# Reshaping a nanobody against a Hyphomonas PilZ domain-containing protein

The surface this nanobody covers is a patch of β-strands and adjoining loops, where charged side chains lie among nonpolar ones. It belongs to a PilZ domain-containing protein from Hyphomonas, and the sequence shown may be a single domain of that protein.

Target: MTTMNRRGRRTQLAETGLIRIGLFRKLQCEIRDVSPGGARIVIPEGAELPEEFRMRLPHFKTPRHCIRRWQCGSETGVEFKQD

Starting nanobody: QVQLVESGGGLVQAGGSLRLSCAASGNISDSYIMGWYRQTPGSQRELVATILLYRGEPAGNTNYVDSVKGRFTISGDNAKNTVYLQMSSLKPEDTAVYYCNLGQIVGGFRIKDNYWGQGTQVTVSS

Predicted starting complex, target first:
């Protein structure tokens, strides 16, 4: 699996995010694109995301506070909120 | 700016079919969400169907409101920046003004601007 990077053409890698919903639910997602300001992700079919949630991503030291900005089918665009 | 041109509305009897078209022109981003919303007087616009489009790639994921699943099909032609809504098994409850919408995606994750068409009336008589 290859992940496209907007900073240029590089060997794409499959990356996985971990979404926390409330205290007890965790949801894995595929990261299709990521930048300092946000990410485009794929969630499992049938899964529901709240408008805001925390997500752990590769290459970030702490979980990001995410705001769901758009969703179409299984693809979702999220913006990272400054904590 | 982006302009949207809708067509295909009209009067049809219950059980019939209509096909709506919406063509987008102007300075459109490489990825965007297009779709159809509908509205009756005194109500807010309701999402009907949307489709994710990427320039140079096959049309992506779709989304439908439950009430039209199995009856309506959205499709897109990325090369023409055009989406179609095939409406079948129409019911009087589907009577509404149908609006095309285009939301531009920037940075892969954010909707920068939303554009709306002028609306096209769909009337389903019993």
């Amino acid at each position: 699996m290859t992940t496209m990077n907007r900073r240029g053409r590089r060997t794409q890698l499959a990356e996985t995010g971990l979404i926390r919903i409330g205290l007890f639910r965790k949801l894995q997602c595929e990261i299709r694109d990521v930048s300092p300001g946000g990410a485009r992700i794929v969630i499992p079919e049938g899964a529901e995301l709240p408008e805001e949630f925390r997500m752990r991503l590769p290459h970030f030291k702490t979980p990001r506070h995410c705001i769901r900005r758009w969703q179409c089918g299984s693809e979702t665009g999220v913006e990272f909120k400054q904590d | 700016q982006v302009q949207l041109v809708e067509s295909g509305g009209g009067l049809v009897q219950a059980g019939g079919s209509l096909r709506l078209s919406c063509a987008a022109s102007g300075n459109i981003s490489d990825s965007y969400i297009m779709g159809w919303y509908r509205q009756t007087p005194g109500s807010q616009r309701e999402l009907v169907a949307t489709i994710l489009l990427y320039r140079g790639e096959p049309a992506g994921n779709t989304n439908y409101v439950d009430s039209v699943k199995g009856r309506f099909t959205i499709s897109g032609d990325n090369a023409k920046n055009t989406v179609y809504l095939q409406m079948s098994s129409l019911k009087p409850e589907d009577t509404a003004v149908y609006y095309c919408n285009l939301g531009q995606i920037v940075g892969g994750f954010r909707i920068k601007d939303n554009y709306w068409g002028q609306g096209t009336q769909v009337t389903v008589s019993s």

All structures and binding outcomes here are computed, and none is measured. Numbering is sequential along each chain and follows no antibody scheme. Each design is built on, and compared with, the best so far, called the incumbent. Substitutions are always in the binder.

## Design 1: p.Gly103Leu

Gly103 lies in CDR3 and has no assignable contacts, because the starting nanobody cannot be placed reliably on the target. The variant p.Gly103Leu gives a predicted affinity gain and becomes the incumbent.

Leu103 only grazes target Trp70, which hardly explains the gain. Replacing a flexible glycine may steady the loop.

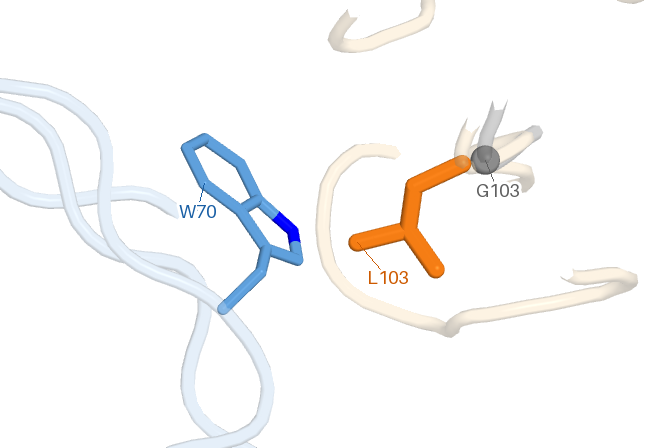
The p.Gly103Leu substitution beside target Trp70, with the old residue in gray, the new one in orange and the target in blue. Here and below, any dashes link polar atoms that lie close in one sampled model; the discussion ignores those that don't recur across predictions.

## Design 2: p.Ile111Trp

Ile111 of CDR3 rests against target Arg69. With p.Ile111Trp, the binder likely ranks far below the incumbent, so isoleucine stays.

The variant has no dependable pose. The indole ring is probably too bulky for this space.

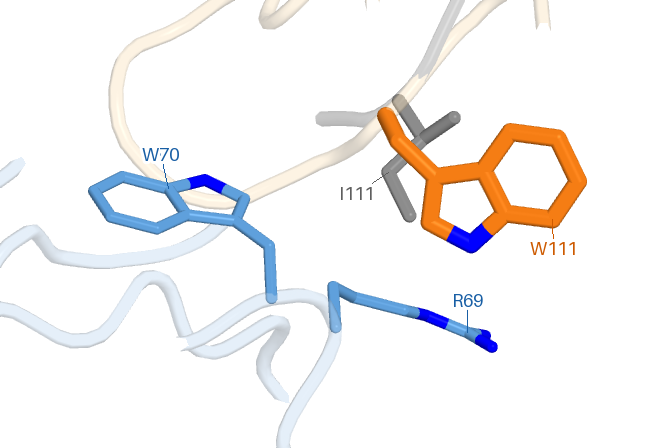
The p.Ile111Trp variant laid onto the earlier pose, with target Arg69 and Trp70.

## Design 3: p.Tyr54His

Tyr54 of CDR2 hydrogen-bonds to target Arg40 and Glu75. The predicted affinity conferred by p.Tyr54His roughly equals that of the incumbent, which is retained.

His54 loses those bonds and merely brushes Arg40. They may add little net benefit, as is common when water competes for polar groups.

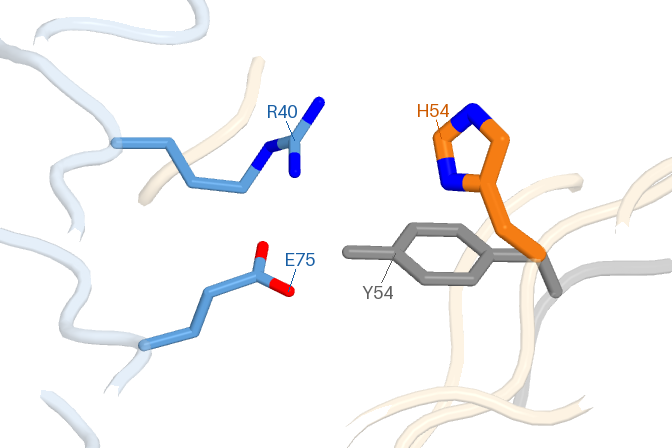
The p.Tyr54His substitution with target Arg40 and Glu75.

## Design 4: p.Phe109Leu

Phe109 of CDR3 lies against target Gly37, Gly38, Gly77, Val78 and Glu79, and makes a backbone hydrogen bond to Trp70. Computationally, the binder carrying p.Phe109Leu binds far less favorably than the incumbent and is dropped.

No reliable pose remains. Glycines leave the target backbone exposed, and a flat ring plausibly covers it better than branched leucine.

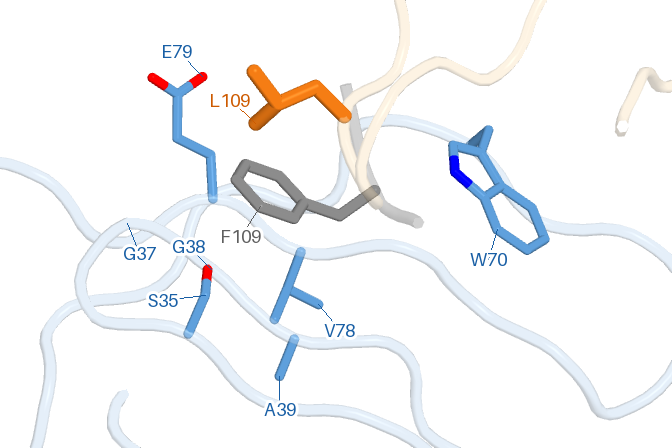
The p.Phe109Leu variant laid onto the earlier pose, with target residues including Gly37, Gly38, Val78 and Glu79.

## Design 5: p.Tyr54Arg + p.Leu103Gly

Tyr54 bonds to target Arg40 and Glu75, while Leu103 skims target Trp70. In this binder, p.Tyr54Arg + p.Leu103Gly is predicted to leave binding about the same, and the incumbent stands.

Arg54 forms a salt bridge with Glu75 but brings positive charge close to Arg40, so attraction and repulsion may offset each other. Leu103 appears dispensable in this pairing, although Arg54 could be masking its loss.

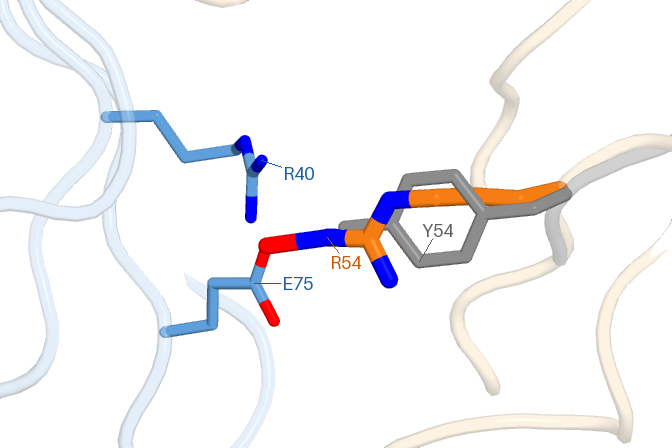
The p.Tyr54Arg substitution with target Arg40 and Glu75.

## Design 6: p.Ile111Glu

Ile111, in contact with target Arg69, now becomes acidic. The variant p.Ile111Glu gives a predicted affinity loss and is set aside.

Glutamate could in principle pair with arginine, but no settled pose emerges. The original contact probably depends on nonpolar packing, which a carboxylate replaces poorly.

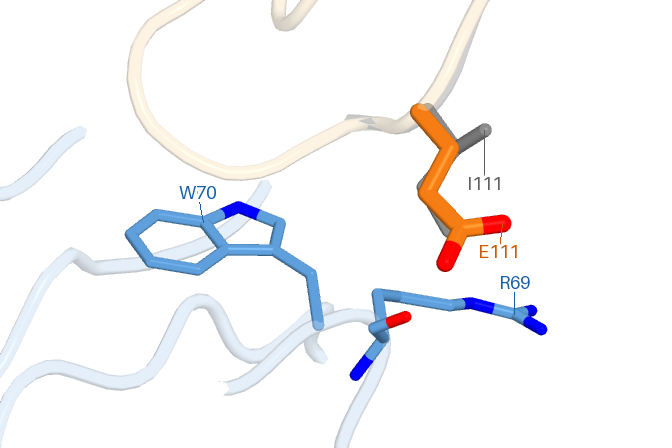
The p.Ile111Glu substitution with target Arg69 and Trp70.

## Design 7: p.Leu52Phe + p.Ile105Leu

Leu52 of CDR2 sits against target Trp70, Cys72 and Glu75, and Ile105 of CDR3 also meets Trp70. With p.Leu52Phe + p.Ile105Leu, the binder likely ranks far below the incumbent, and neither substitution is kept.

The pose becomes uncertain. Both positions remain hydrophobic, which suggests that shape matters around Trp70, though either substitution could be responsible.

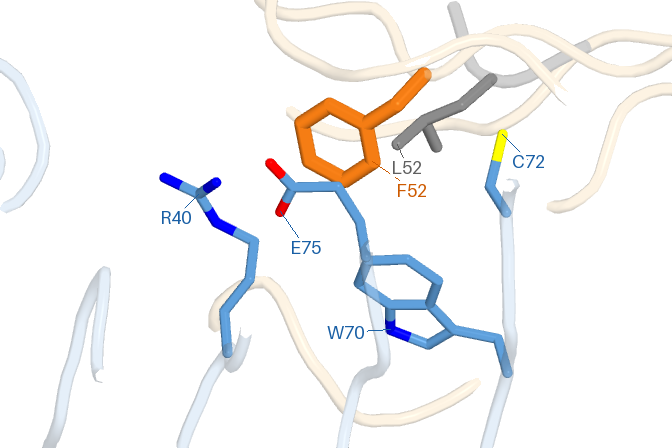
The p.Leu52Phe substitution with target Arg40, Trp70, Cys72 and Glu75.

## Design 8: p.Gly108Arg

Gly108 of CDR3 makes glancing contact with target Arg40 and Trp70. The predicted affinity conferred by p.Gly108Arg trails that of the incumbent, so glycine is carried forward.

The variant cannot be placed with confidence. A long, positive side chain may be hard to accommodate near Arg40.

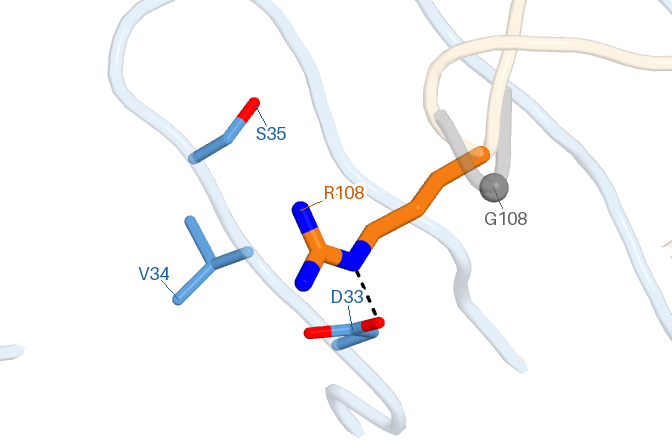
The p.Gly108Arg substitution with target Asp33, Val34 and Ser35.

## Design 9: p.Ile33Thr + p.Tyr54His

Ile33 of CDR1 presses against target Trp70 and Cys72, and Tyr54 bonds to target Arg40 and Glu75. Computationally, the binder carrying p.Ile33Thr + p.Tyr54His binds much less favorably than the incumbent and is discarded.

It has no trustworthy pose. Since p.Tyr54His alone is about neutral, suspicion falls on the smaller, more polar threonine, though a joint effect remains possible.

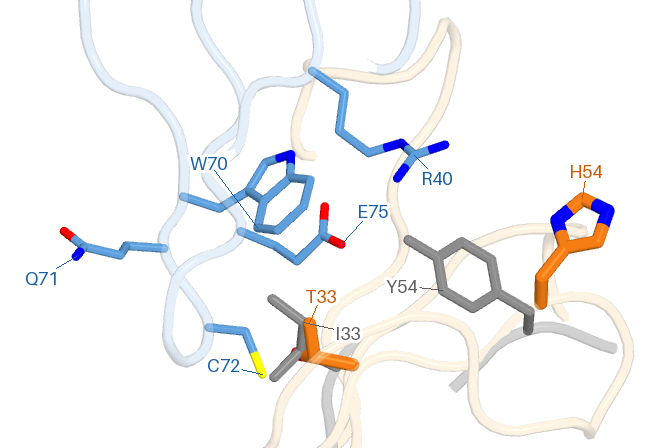
The p.Ile33Thr + p.Tyr54His pair with target Arg40, Trp70, Gln71, Cys72 and Glu75.

## Design 10: p.Ile33Tyr + p.Gly108Leu

Binder Ile33 contacts target Trp70 and Cys72, while Gly108 just reaches target Arg40 and Trp70. In this binder, p.Ile33Tyr + p.Gly108Leu is predicted to reduce binding sharply, leaving the incumbent in place.

No clear binding mode survives. Both residues grow, so crowding is plausible, but it cannot be assigned to either one.

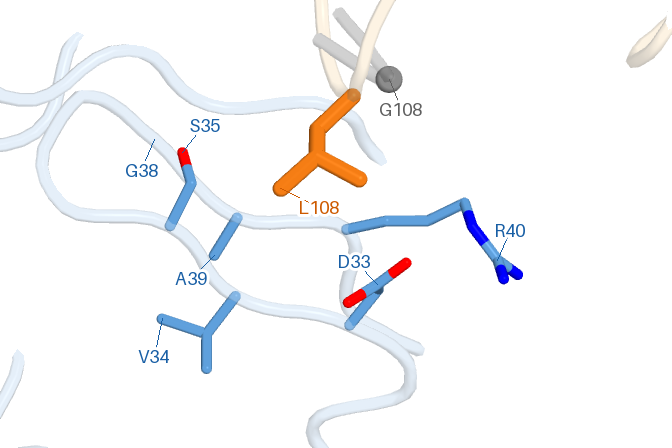
The p.Gly108Leu substitution with target residues including Asp33, Ser35, Ala39 and Arg40.

## Design 11: p.Ile51Tyr + p.Arg55Lys

In CDR2, Ile51 lightly touches target Cys72, and Arg55 has no lasting target contact. The variant p.Ile51Tyr + p.Arg55Lys gives a predicted affinity gain and becomes the incumbent.

Tyr51 still only grazes Cys72, whereas Lys55 forms a salt bridge with target Asp33. Binder Tyr54 gives up its hydrogen bonds to target Arg40 and Glu75, bonds to Asp33 instead, and packs against Asp33 and Trp70. Binder Phe109 loses its backbone bond to Trp70. The gain may come from CDR2 regrouping around Asp33, but neither substitution is tested alone.

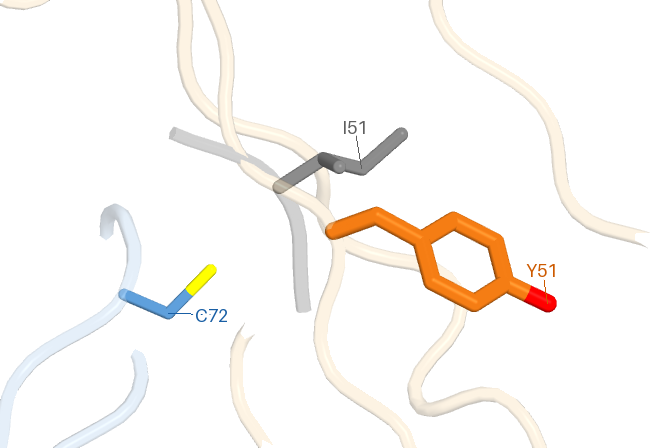
The p.Ile51Tyr substitution with target Cys72.

## Design 12: p.Ile33Leu

Binder Ile33 still rests on target Trp70 and Cys72. With p.Ile33Leu, the binder likely ranks below the incumbent, so isoleucine remains.

Leu33 keeps Cys72 but loses Trp70. The two side chains are isomers, so isoleucine's branching probably helps it meet the indole.

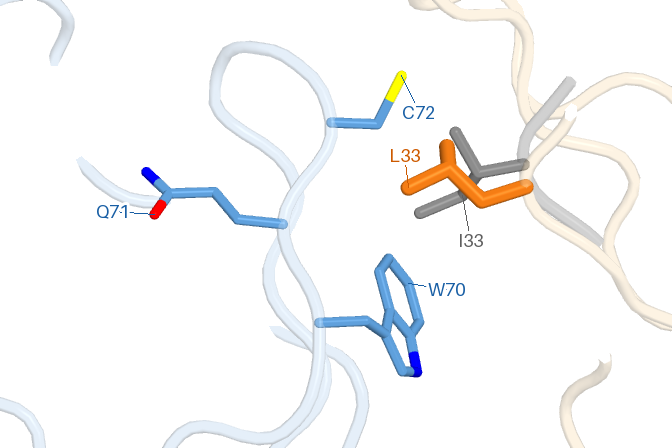
The p.Ile33Leu substitution with target Trp70, Gln71 and Cys72.

## Design 13: p.Gly108Val

In the present incumbent, Gly108 makes a backbone hydrogen bond to target Trp70. The predicted affinity conferred by p.Gly108Val far exceeds that of the incumbent, which this design replaces.

Val108 keeps the bond and adds packing against target Ala39 and Arg40, while binder Phe109 gains contact with target Arg69. Binder Asn61 loses a hydrogen bond to target Glu75, and binder Arg110 loses a salt bridge to target Glu79. Compact valine likely fills space that longer side chains overrun, although arginine and leucine appear only on an earlier incumbent.

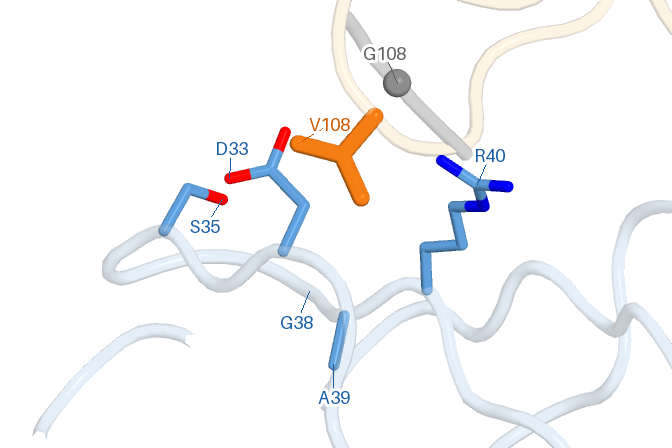
The p.Gly108Val substitution with target Asp33, Ser35, Gly38, Ala39 and Arg40.

## Design 14: p.Val108Pro + p.Phe109Tyr

Val108 meets target Ala39, Arg40 and Trp70, while Phe109 covers target Gly37, Gly38, Arg69, Val78 and Glu79. Computationally, the binder carrying p.Val108Pro + p.Phe109Tyr binds comparably to the incumbent and does not displace it.

Pro108 preserves valine's contacts, including the backbone bond, and adds target Asp33 and Ser35. Tyr109 trades Arg69 for target Gly77, and binder Tyr54 loses its packing against Trp70. A compact residue followed by an aromatic ring seems to serve in either form.

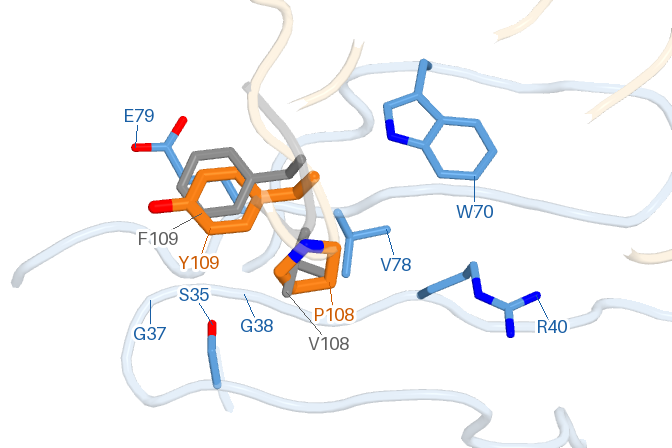
The p.Val108Pro + p.Phe109Tyr pair with target residues including Ser35, Gly38, Arg40, Trp70 and Glu79.

## Design 15: p.Tyr54Ser

Tyr54 now hydrogen-bonds to target Asp33 and lies against Asp33, Arg40 and Trp70. In this binder, p.Tyr54Ser is predicted to reduce binding greatly, so tyrosine stays.

Ser54 scarcely reaches Arg40. The binder also loses the Lys55 salt bridge, the Val108 backbone bond and Asn63's contact with target Gly73. New hydrogen bonds (binder Ser31 to target Arg40, binder Asn61 to target Glu75) and Val108 packing against Asp33 do not compensate. Histidine is tolerated in the earlier arrangement, so either serine is too small or the position matters more once CDR2 engages Asp33.

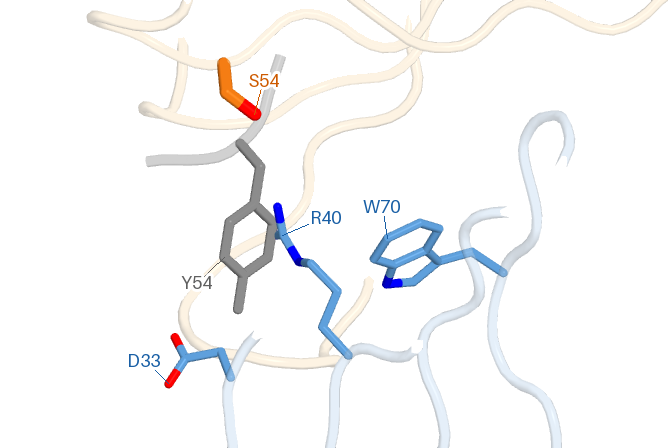
The p.Tyr54Ser substitution with target Asp33, Arg40 and Trp70.

## Design 16: p.Ile111Tyr

In this incumbent, Ile111 leans on target Trp70. The variant p.Ile111Tyr gives a large predicted affinity loss and is not kept.

Tyr111 contacts target Arg69 instead. As with tryptophan, an aromatic ring seems unable to reproduce isoleucine's fit.

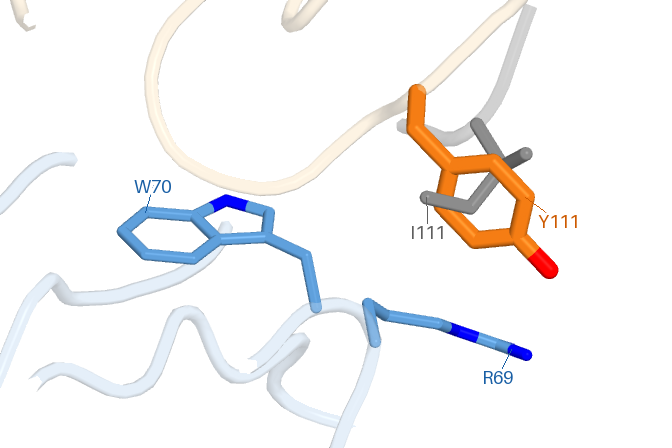
The p.Ile111Tyr substitution with target Arg69 and Trp70.

## The resulting nanobody: p.Ile51Tyr + p.Arg55Lys + p.Gly103Leu + p.Gly108Val

Design 13 is the best overall, with a confidently modelled interface and far better predicted binding than the start.

Final sequence: QVQLVESGGGLVQAGGSLRLSCAASGNISDSYIMGWYRQTPGSQRELVATYLLYKGEPAGNTNYVDSVKGRFTISGDNAKNTVYLQMSSLKPEDTAVYYCNLLQIVGVFRIKDNYWGQGTQVTVSS

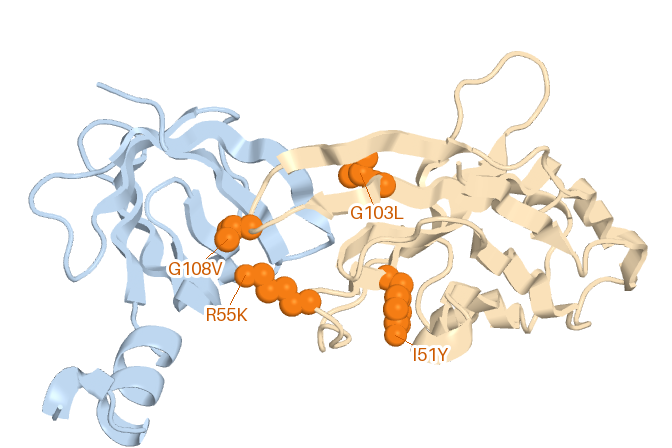
The whole final complex, with the target in pale blue, the binder in pale orange and the side chains that differ from the start as orange spheres.

## What this target wants from a binder

The predictions favor closely fitted aliphatic side chains around target Trp70, supplied by binder Ile33, Leu52, Ile105 and Ile111. In CDR3 they also favor a compact residue at 108, valine or perhaps proline, against target Ala39 and Arg40, followed by an aromatic ring at 109 over target Gly37 and Gly38.

In CDR2, the favored arrangement directs Tyr54 and Lys55 toward target Asp33. Framework Asn61 and Asn63 contact target Ser74 and Gly73, respectively. Binder Tyr51 and Leu103 are carried forward, but their direct roles remain unclear.

The predictions disfavor aromatic or acidic residues at 111, leucine at 33 or 109, arginine at 108 and serine at 54. Paired substitutions also suggest caution over resizing residue 33 or reshaping 52 and 105. Around Trp70, even a conservative exchange can cost predicted affinity.